# Refining a minibinder against a ferredoxin domain

The target was a (2Fe-2S) ferredoxin domain-containing protein from Bacillota, possibly a single domain of it.

Target sequence: MKITICMGSRCVMTGAMSIFDQLEALRDSSPDFDLEIETSTCMKKCKEDENGCPYVLIDGELIKKATFQGNLKKIVDAYQESLNKDN

Starting 90-residue minibinder: SNHLLPEELMDKFNEHVVELYREVSRAKKAKSAEAVLRLRKKFDRIARRFERFFRKKKGEEARMFFSGFLNARAHMRATLDRTRQKLLNN

The predicted pose of the binder on its target:
């Protein structure tokens, strides 16, 4: 699973750096999730809808008003689904 | 730079933050607390330069993005210090 966090000005002001730090801590403590976490310069989404900050991409899907808990849910759901498919 | 709007200036600062996160990831893989300390010193030089640019700007938008800059600066310093401490303890 690849997660890209927007580090544009408005996304940083709404908590993007905290989301990134928490996701890195999760990756380091839970290697079974197989997380690739990266940062991106401004994705220009905040100019279209500033109420959607912070923005995150999860496997290319744009997530508005991203939170660590929302990302965690998607990570856990994807992991559980991968276990079912392997069975 | 003096010609950038406050939001553009903050975006330029955040380009350095993105690069710094990549450099920190490499320092963590190398298990080098010394590399993290060098990155902290590099970050402080960058942050001083951008603070000077922000202090020249006036108006409500400039104050908003300067406050955001100060918060981002504090967050990155805390991240770098915490990372260095973890590497020294291991």
């Amino acid at each position: 699973m690849k997660i890209t966090i927007c580090m544009g000005s408005r996304c940083v002001m709404t908590g993007a750096m905290s989301i990134f730090d928490q996701l890195e801590a999760l990756r380091d403590s839970s290697p079974d999730f197989d997380l690739e976490i990266e940062t991106s310069t401004c994705m220009k989404k905040c100019k279209e809808d500033e109420n959607g900050c912070p923005y995150v991409l999860i496997d290319g899907e744009l997530i508005k008003k991203a939170t660590f808990q929302g990302n965690l849910k998607k990570i856990v759901d994807a992991y559980q689904e991968s276990l079912n498919k392997d069975n | 730079s003096n010609h950038l709007l406050p939001e553009e200036l903050m975006d330029k600062f955040n380009e350095h933050v993105v690069e710094l996160y990549r450099e920190v990831s490499r320092a963590k893989k190398a298990k080098s607390a010394e590399a993290v300390l060098r990155l902290r010193k590099k970050f402080d030089r960058i942050a001083r330069r951008f603070e000077r640019f922000f202090r020249k700007k006036k108006g409500e938008e400039a104050r908003m993005f300067f406050s955001g800059f100060l918060n981002a600066r504090a967050h990155m310093r805390a991240t770098l210090d915490r990372t260095r401490q973890k590497l020294l303890n291991n």

All structures and effects described here came from prediction, not experiment.

The binder sat on the target through helices 1 and 3. Along helix 1, binder E7, M10, D11 and N14 met the target's M7 to R10 stretch, while binder V18 and Y21 lay against target M7 and T39. Helix 3 covered target M13, M17 and D21. Each step mutated the baseline, meaning the best design so far, and was compared with it.

## Step 1: M10L

Binder M10, in helix 1, rested against target S9. Predicted affinity with M10L hardly departed from the baseline. Leucine kept that contact and added target M13, but the two similarly sized hydrophobic residues seemed interchangeable here. The mutation was not kept.

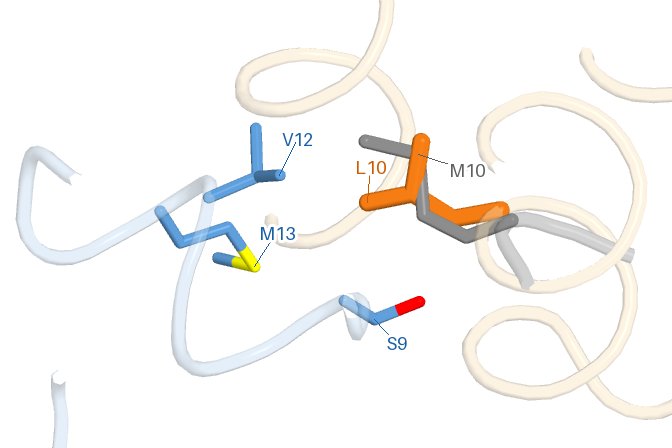
M10L near target S9, V12 and M13, with the old side chain gray, the new one orange and target residues blue. In every panel, a dashed line is a polar contact in that particular model; some don't hold up in repeat predictions, and the text doesn't count them.

## Step 2: V18S

Binder V18, in helix 1, nestled among target M7, T39, S40 and T41. In the model, V18S made the binder less sticky. Serine replaced that packing with a hydrogen bond to target T39, probably poor compensation for the lost nonpolar surface. V18 stayed.

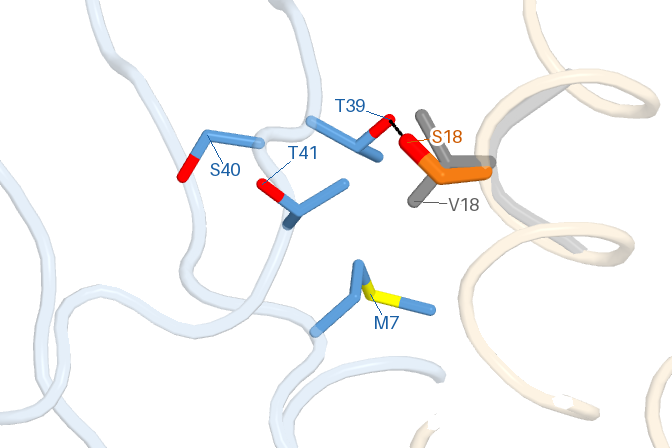
V18S beside target M7, T39, S40 and T41.

## Step 3: E7Q+F65S

Binder E7, in helix 1, formed a salt bridge with target R10 and a backbone hydrogen bond with target S9. Binder F65, in helix 3, lay against target S9 and M13. With E7Q+F65S, the target was expected to be held far more weakly. No reliable arrangement of the complex emerged. Losing the charge, the aromatic ring or both could have been responsible, and the pair was dropped.

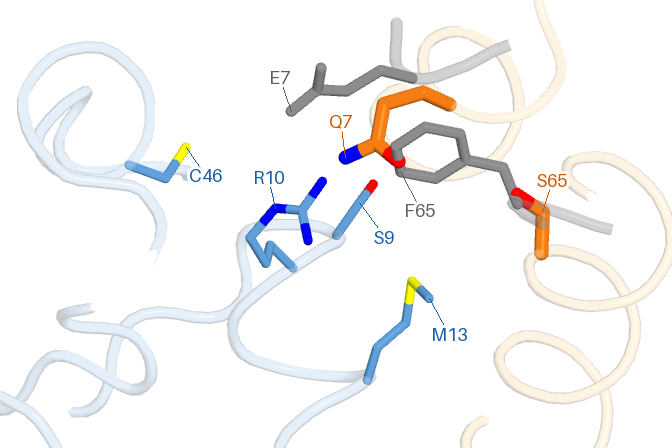
E7Q+F65S with target S9, R10, M13 and C46.

## Step 4: E15L+F65Y

Binder E15, in helix 1, leaned on target T41, and binder F65 on target S9 and M13. The model suggested that E15L+F65Y hindered recognition. Leucine still reached target T41, while tyrosine kept target M13 but lost S9. The added hydroxyl may have fitted poorly, though the two effects could not be separated. Neither mutation was kept.

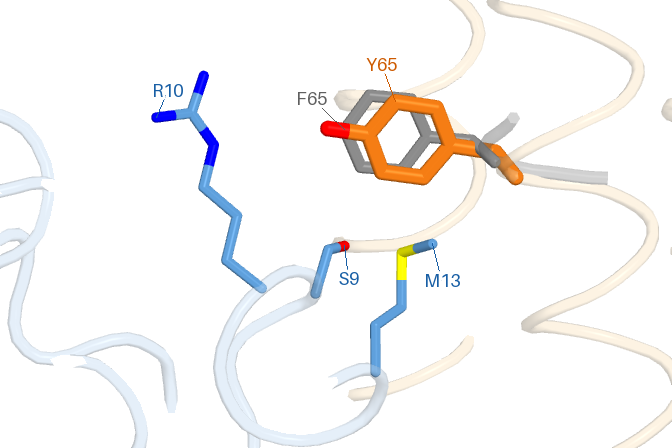
F65Y near target S9, R10 and M13.

## Step 5: M76I

Binder M76, in helix 3, lay against target M17. With M76I, predicted binding went down. Isoleucine retained the contact, and binder V17 and A72 also closed on target M17, so the contacts did not explain the decline. Perhaps flexible methionine fitted better than a β-branched residue. M76 remained.

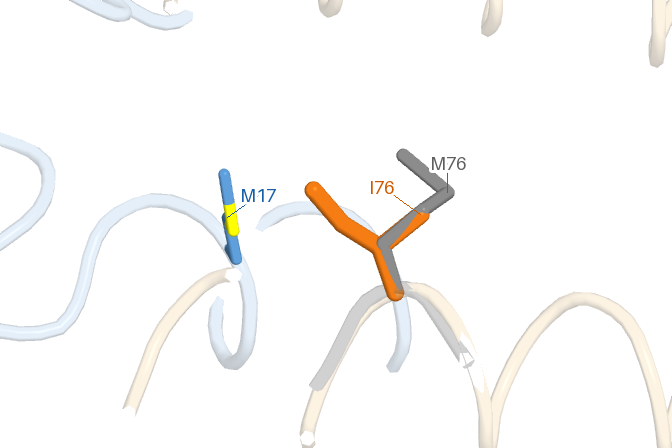
M76I beside target M17.

## Step 6: A72K

Binder A72, in helix 3, only grazed target V12 and M17. Computed affinity with A72K fell far below the baseline, and the model could not place the binder with confidence. A long, charged lysine probably had no room between these hydrophobic residues. The mutation was discarded.

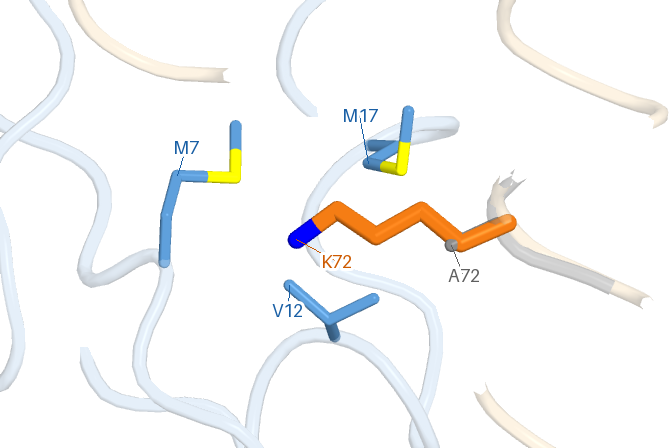
A72K laid onto the earlier design's pose, with target M7, V12 and M17.

## Step 7: M64L

Binder M64, in helix 3, touched target M13. M64L left the modelled binder about as sticky as before. Leucine made the same contact, suggesting that either hydrophobic side chain could cover this methionine. The baseline was unchanged.

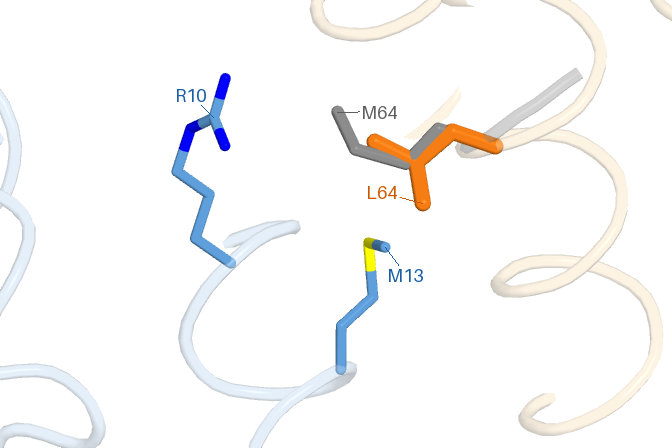
M64L near target R10 and M13.

## Step 8: E7N+D11N

In helix 1, binder E7 paired with target R10, and binder D11 hydrogen-bonded to both the side chain and backbone of target S9. E7N+D11N was predicted to loosen the hold on the target greatly. Binder N7 lost the salt bridge and merely brushed target S9, while binder N11 kept only a bond to that serine's backbone. Neutralizing both acids probably dismantled a polar anchor, although their shares were unknown. Both acids stayed.

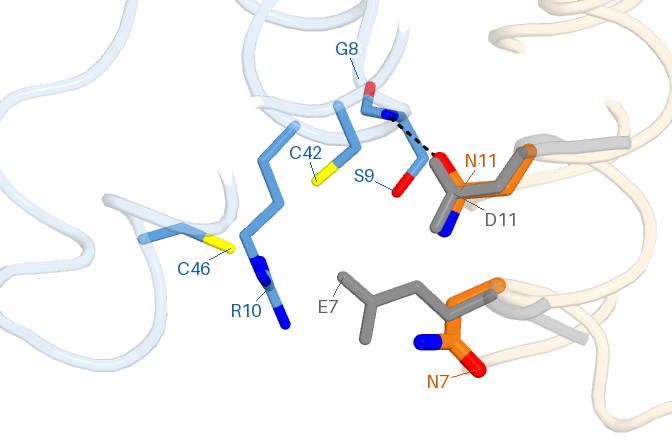
E7N+D11N with target G8, S9, R10, C42 and C46.

## Step 9: N2P+F65Y

Binder N2, in a loop, had no lasting target contact, whereas binder F65 covered target S9 and M13. According to the model, N2P+F65Y impaired recognition. Proline also stayed clear of the target. Tyrosine only skimmed target S9 and R10, and binder M64 lost target M13. Having appeared in two declines, F65Y was the likelier cause, but it had not been tested alone. The pair was set aside.

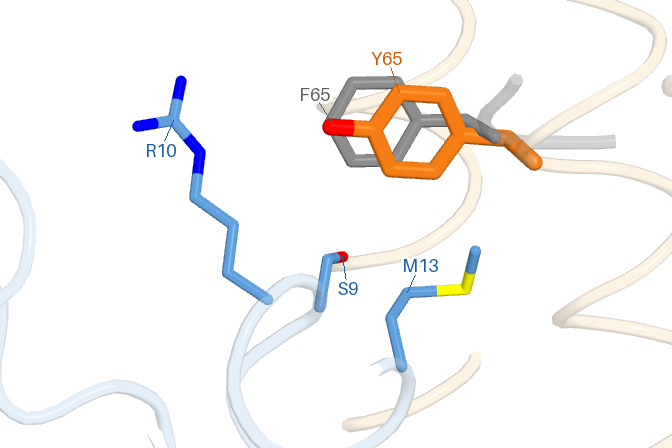
F65Y alongside target S9, R10 and M13.

## Step 10: V18G+R82F

Binder V18 sat between target M7 and the T39 to T41 segment, and binder R82, in helix 3, formed a salt bridge with target D21. With V18G+R82F, predicted binding dropped steeply, leaving no trustworthy pose. Glycine removes packing and tends to destabilize helices, while phenylalanine cannot pair with an acid. Either could have mattered, and neither was kept.

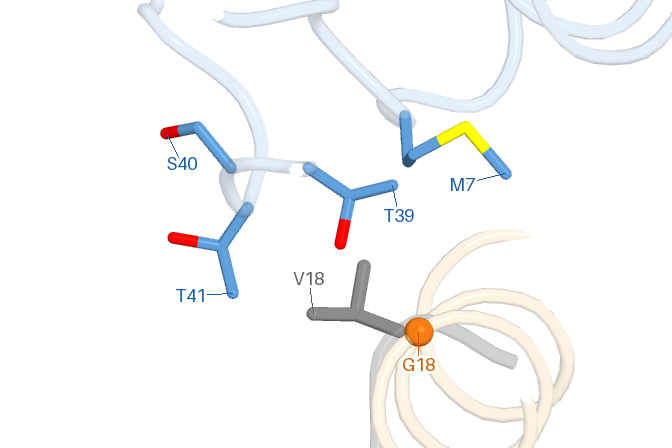
V18G with target M7, T39, S40 and T41.

## Step 11: Y21F

Binder Y21, in helix 1, pressed against target M7, F20 and T39. Predicted affinity declined with Y21F. Phenylalanine preserved all this packing, so the contacts gave no clear reason. The hydroxyl may have suited the polar surroundings near target D21. Tyrosine was retained.

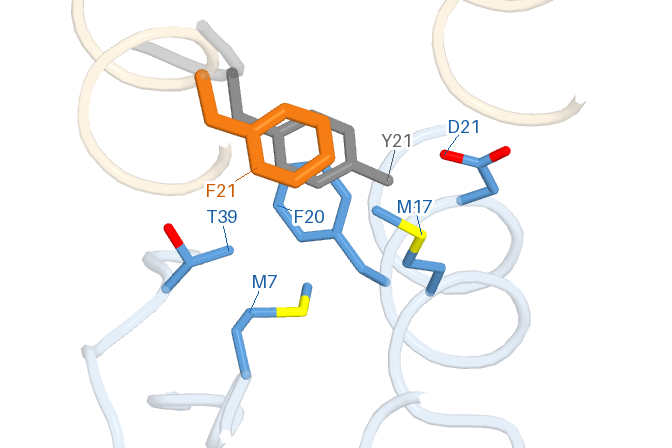
Y21F among target M7, M17, F20, D21 and T39.

## Step 12: E15A+Y21G

Binder E15 touched target T41, and binder Y21 spanned target M7, F20 and T39. E15A+Y21G made the binder far less sticky in the prediction, and its placement became uncertain. Removing the ring plausibly left a cavity, though the shorter side chain at binder position 15 may have contributed. The pair was discarded.

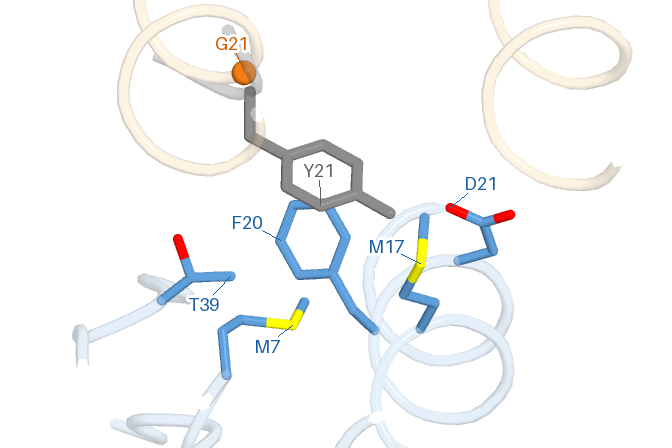
Y21G among target M7, M17, F20, D21 and T39.

## Step 13: D11Y

Binder D11 held target S9 through a small hydrogen-bond network. With D11Y, a weaker hold on the target was expected. Tyrosine kept a bond from its own backbone to target S9 but turned its side chain toward target T41, packing there and bonding to the backbone. Those gains apparently did not replace the carboxylate's bonds, so D11 stayed.

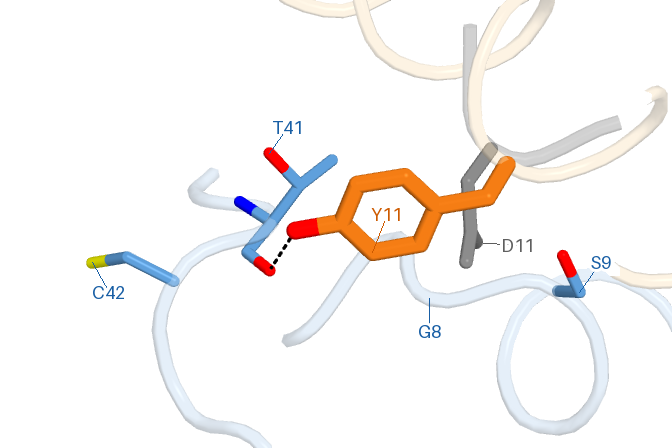
D11Y near target G8, S9, T41 and C42.

## Step 14: N14E+R22I

In helix 1, binder N14 hydrogen-bonded to the backbone of target M7, and binder R22 made only slight contact with target T39. The model indicated that N14E+R22I severely hindered recognition, and it found no dependable pose. Burying a charge near target M7 and V12 could have been costly, but R22I could not be excluded. Both were dropped.

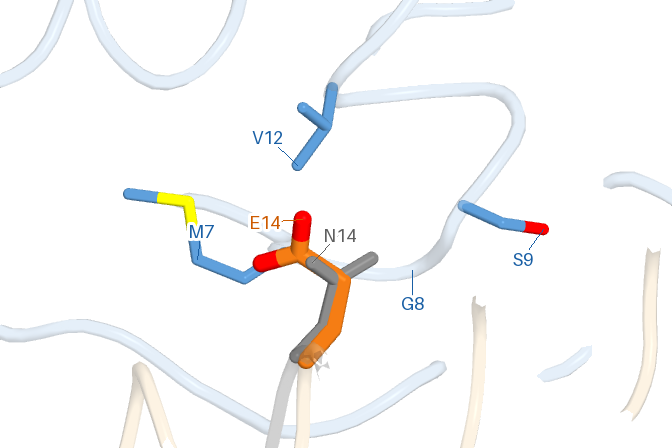
N14E beside target M7, G8, S9 and V12.

## Step 15: V18Q+H75M

Binder V18 lay against target M7 and T39 to T41. Binder H75, in helix 3, covered target M17, S18 and D21, hydrogen-bonding to the last. With V18Q+H75M, computed binding fell sharply. Glutamine lost target S40 but bonded to the target T41 backbone. Methionine lost target D21, and binder R82's salt bridge to that acid vanished too. Disruption at both sites may have added up, and the baseline stood.

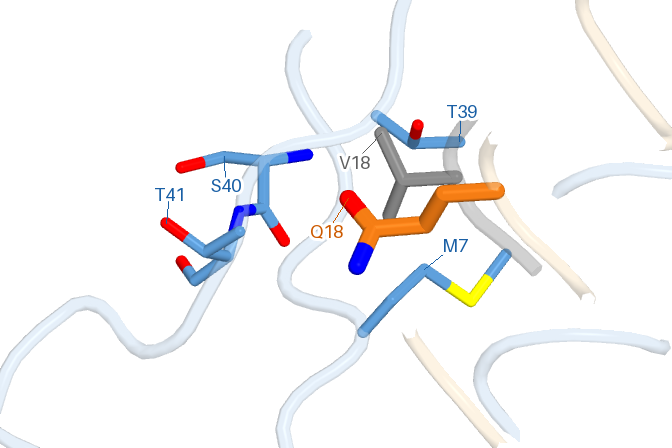
V18Q with target M7, T39, S40 and T41.

## Step 16: N14L

Binder N14 made its hydrogen bond to the target M7 backbone from helix 1. Predicted affinity with N14L improved on the baseline. Leucine gave up that bond and settled against target S9 and V12, while binder E7 and D11 lost the bonds from their backbones to target S9. Covering the valine with a nonpolar side chain evidently outweighed those losses. N14L entered the baseline.

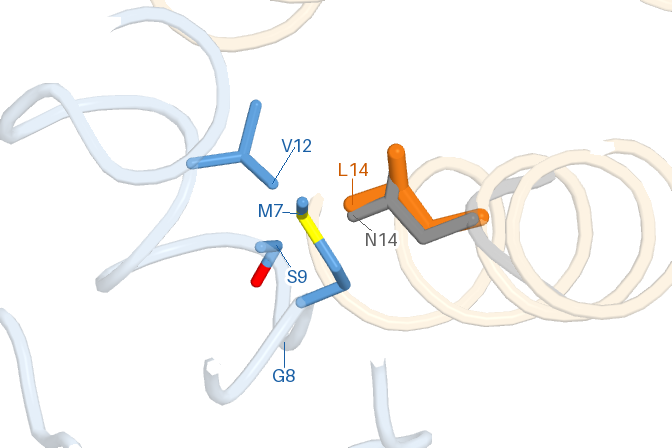
N14L beside target M7, G8, S9 and V12.

## Step 17: M10L+T79Y

Binder M10 rested on target S9. Binder T79, in helix 3, had originally hydrogen-bonded to target D21 but now scarcely reached it. M10L+T79Y made the modelled binder stickier. Leucine added target M13, while tyrosine extended to target F20 and E24 and hydrogen-bonded to the glutamate. Since M10L had been neutral on the earlier baseline, the tyrosine's reach was a plausible explanation, although T79Y was not tested alone. Both were carried forward.

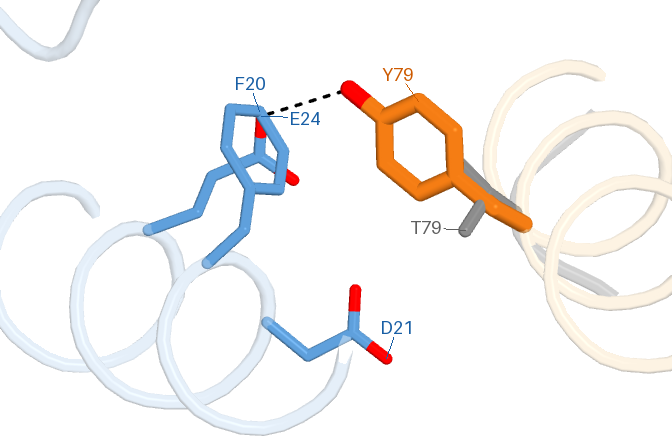
T79Y near target F20, D21 and E24.

## Step 18: A72S

Binder A72 still sat at the fringe of target V12 and M17. With A72S, the target was expected to be held about equally tightly. Serine made the same light contacts. Together with A72K, this suggested that a small polar group was tolerated where a long, charged one was not. Alanine stayed.

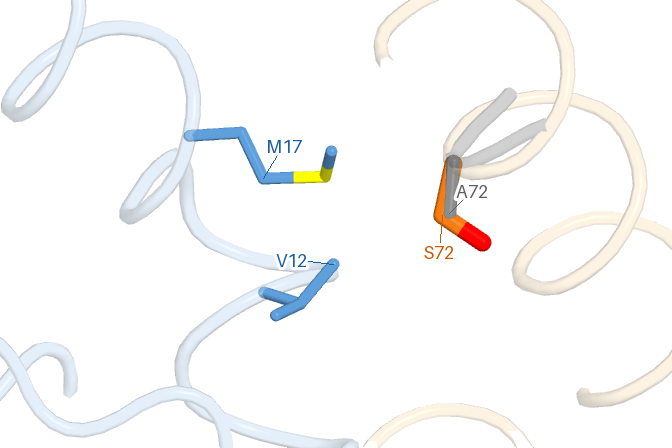
A72S beside target V12 and M17.

## Step 19: E7N+L14V

Binder E7 bonded to target S9 and paired with target R10, while binder L14 covered target S9 and V12. The model suggested that E7N+L14V weakened recognition. Valine kept both partners, but asparagine lost the salt bridge, and binder Y79 lost its bond to target E24. New salt bridges from binder R82 and K86 to target E24 and D28 did not compensate. The missing charge or the smaller hydrophobe could have been responsible, and neither mutation was kept.

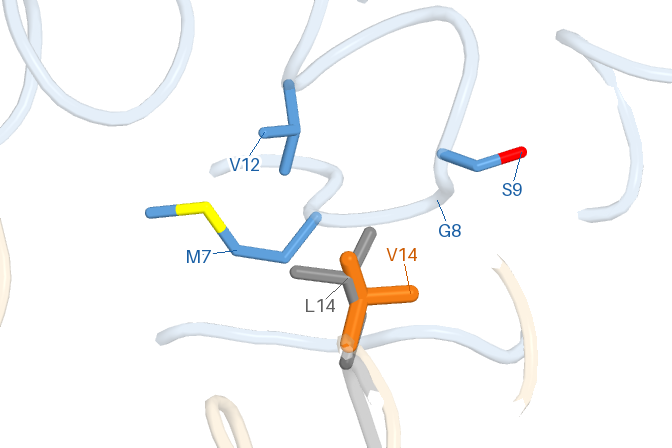
L14V beside target M7, G8, S9 and V12.

## The final design

The best design came from step 17 and carried M10L+N14L+T79Y. It was predicted to bind far better than the start, with a confidently modelled interface.

Final sequence: SNHLLPEELLDKFLEHVVELYREVSRAKKAKSAEAVLRLRKKFDRIARRFERFFRKKKGEEARMFFSGFLNARAHMRAYLDRTRQKLLNN

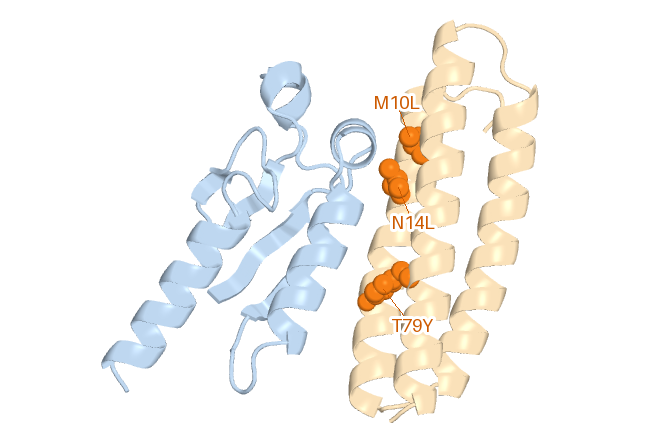
The final complex, with the target pale blue, the binder pale orange and side chains differing from the start as orange spheres.

## What this target wants

On binder helix 1, the predictions favored leucine at position 14 against target V12, valine at 18 between target M7 and T39 to T41, and tyrosine at 21 against target M7 and F20. They also favored keeping binder D11 for its bonds to target S9 and, on evidence from paired mutations only, binder E7 opposite target R10.

On binder helix 3, they favored methionine at 76 and a small residue at 72, both beside target M17. Methionine or leucine served at binder positions 10 and 64. Less certainly, they favored binder F65 on target M13, binder H75 and R82 around target D21, and binder Y79 reaching target F20 and E24.

The predictions argued against lysine at binder position 72, serine at 18 and tyrosine at 11. Variants that put glycine into the packed face of helix 1 or removed its acids also fared poorly. Even conservative swaps such as Y21F and M76I lowered predicted binding, so keeping the same neighbours was no guarantee of an equal fit.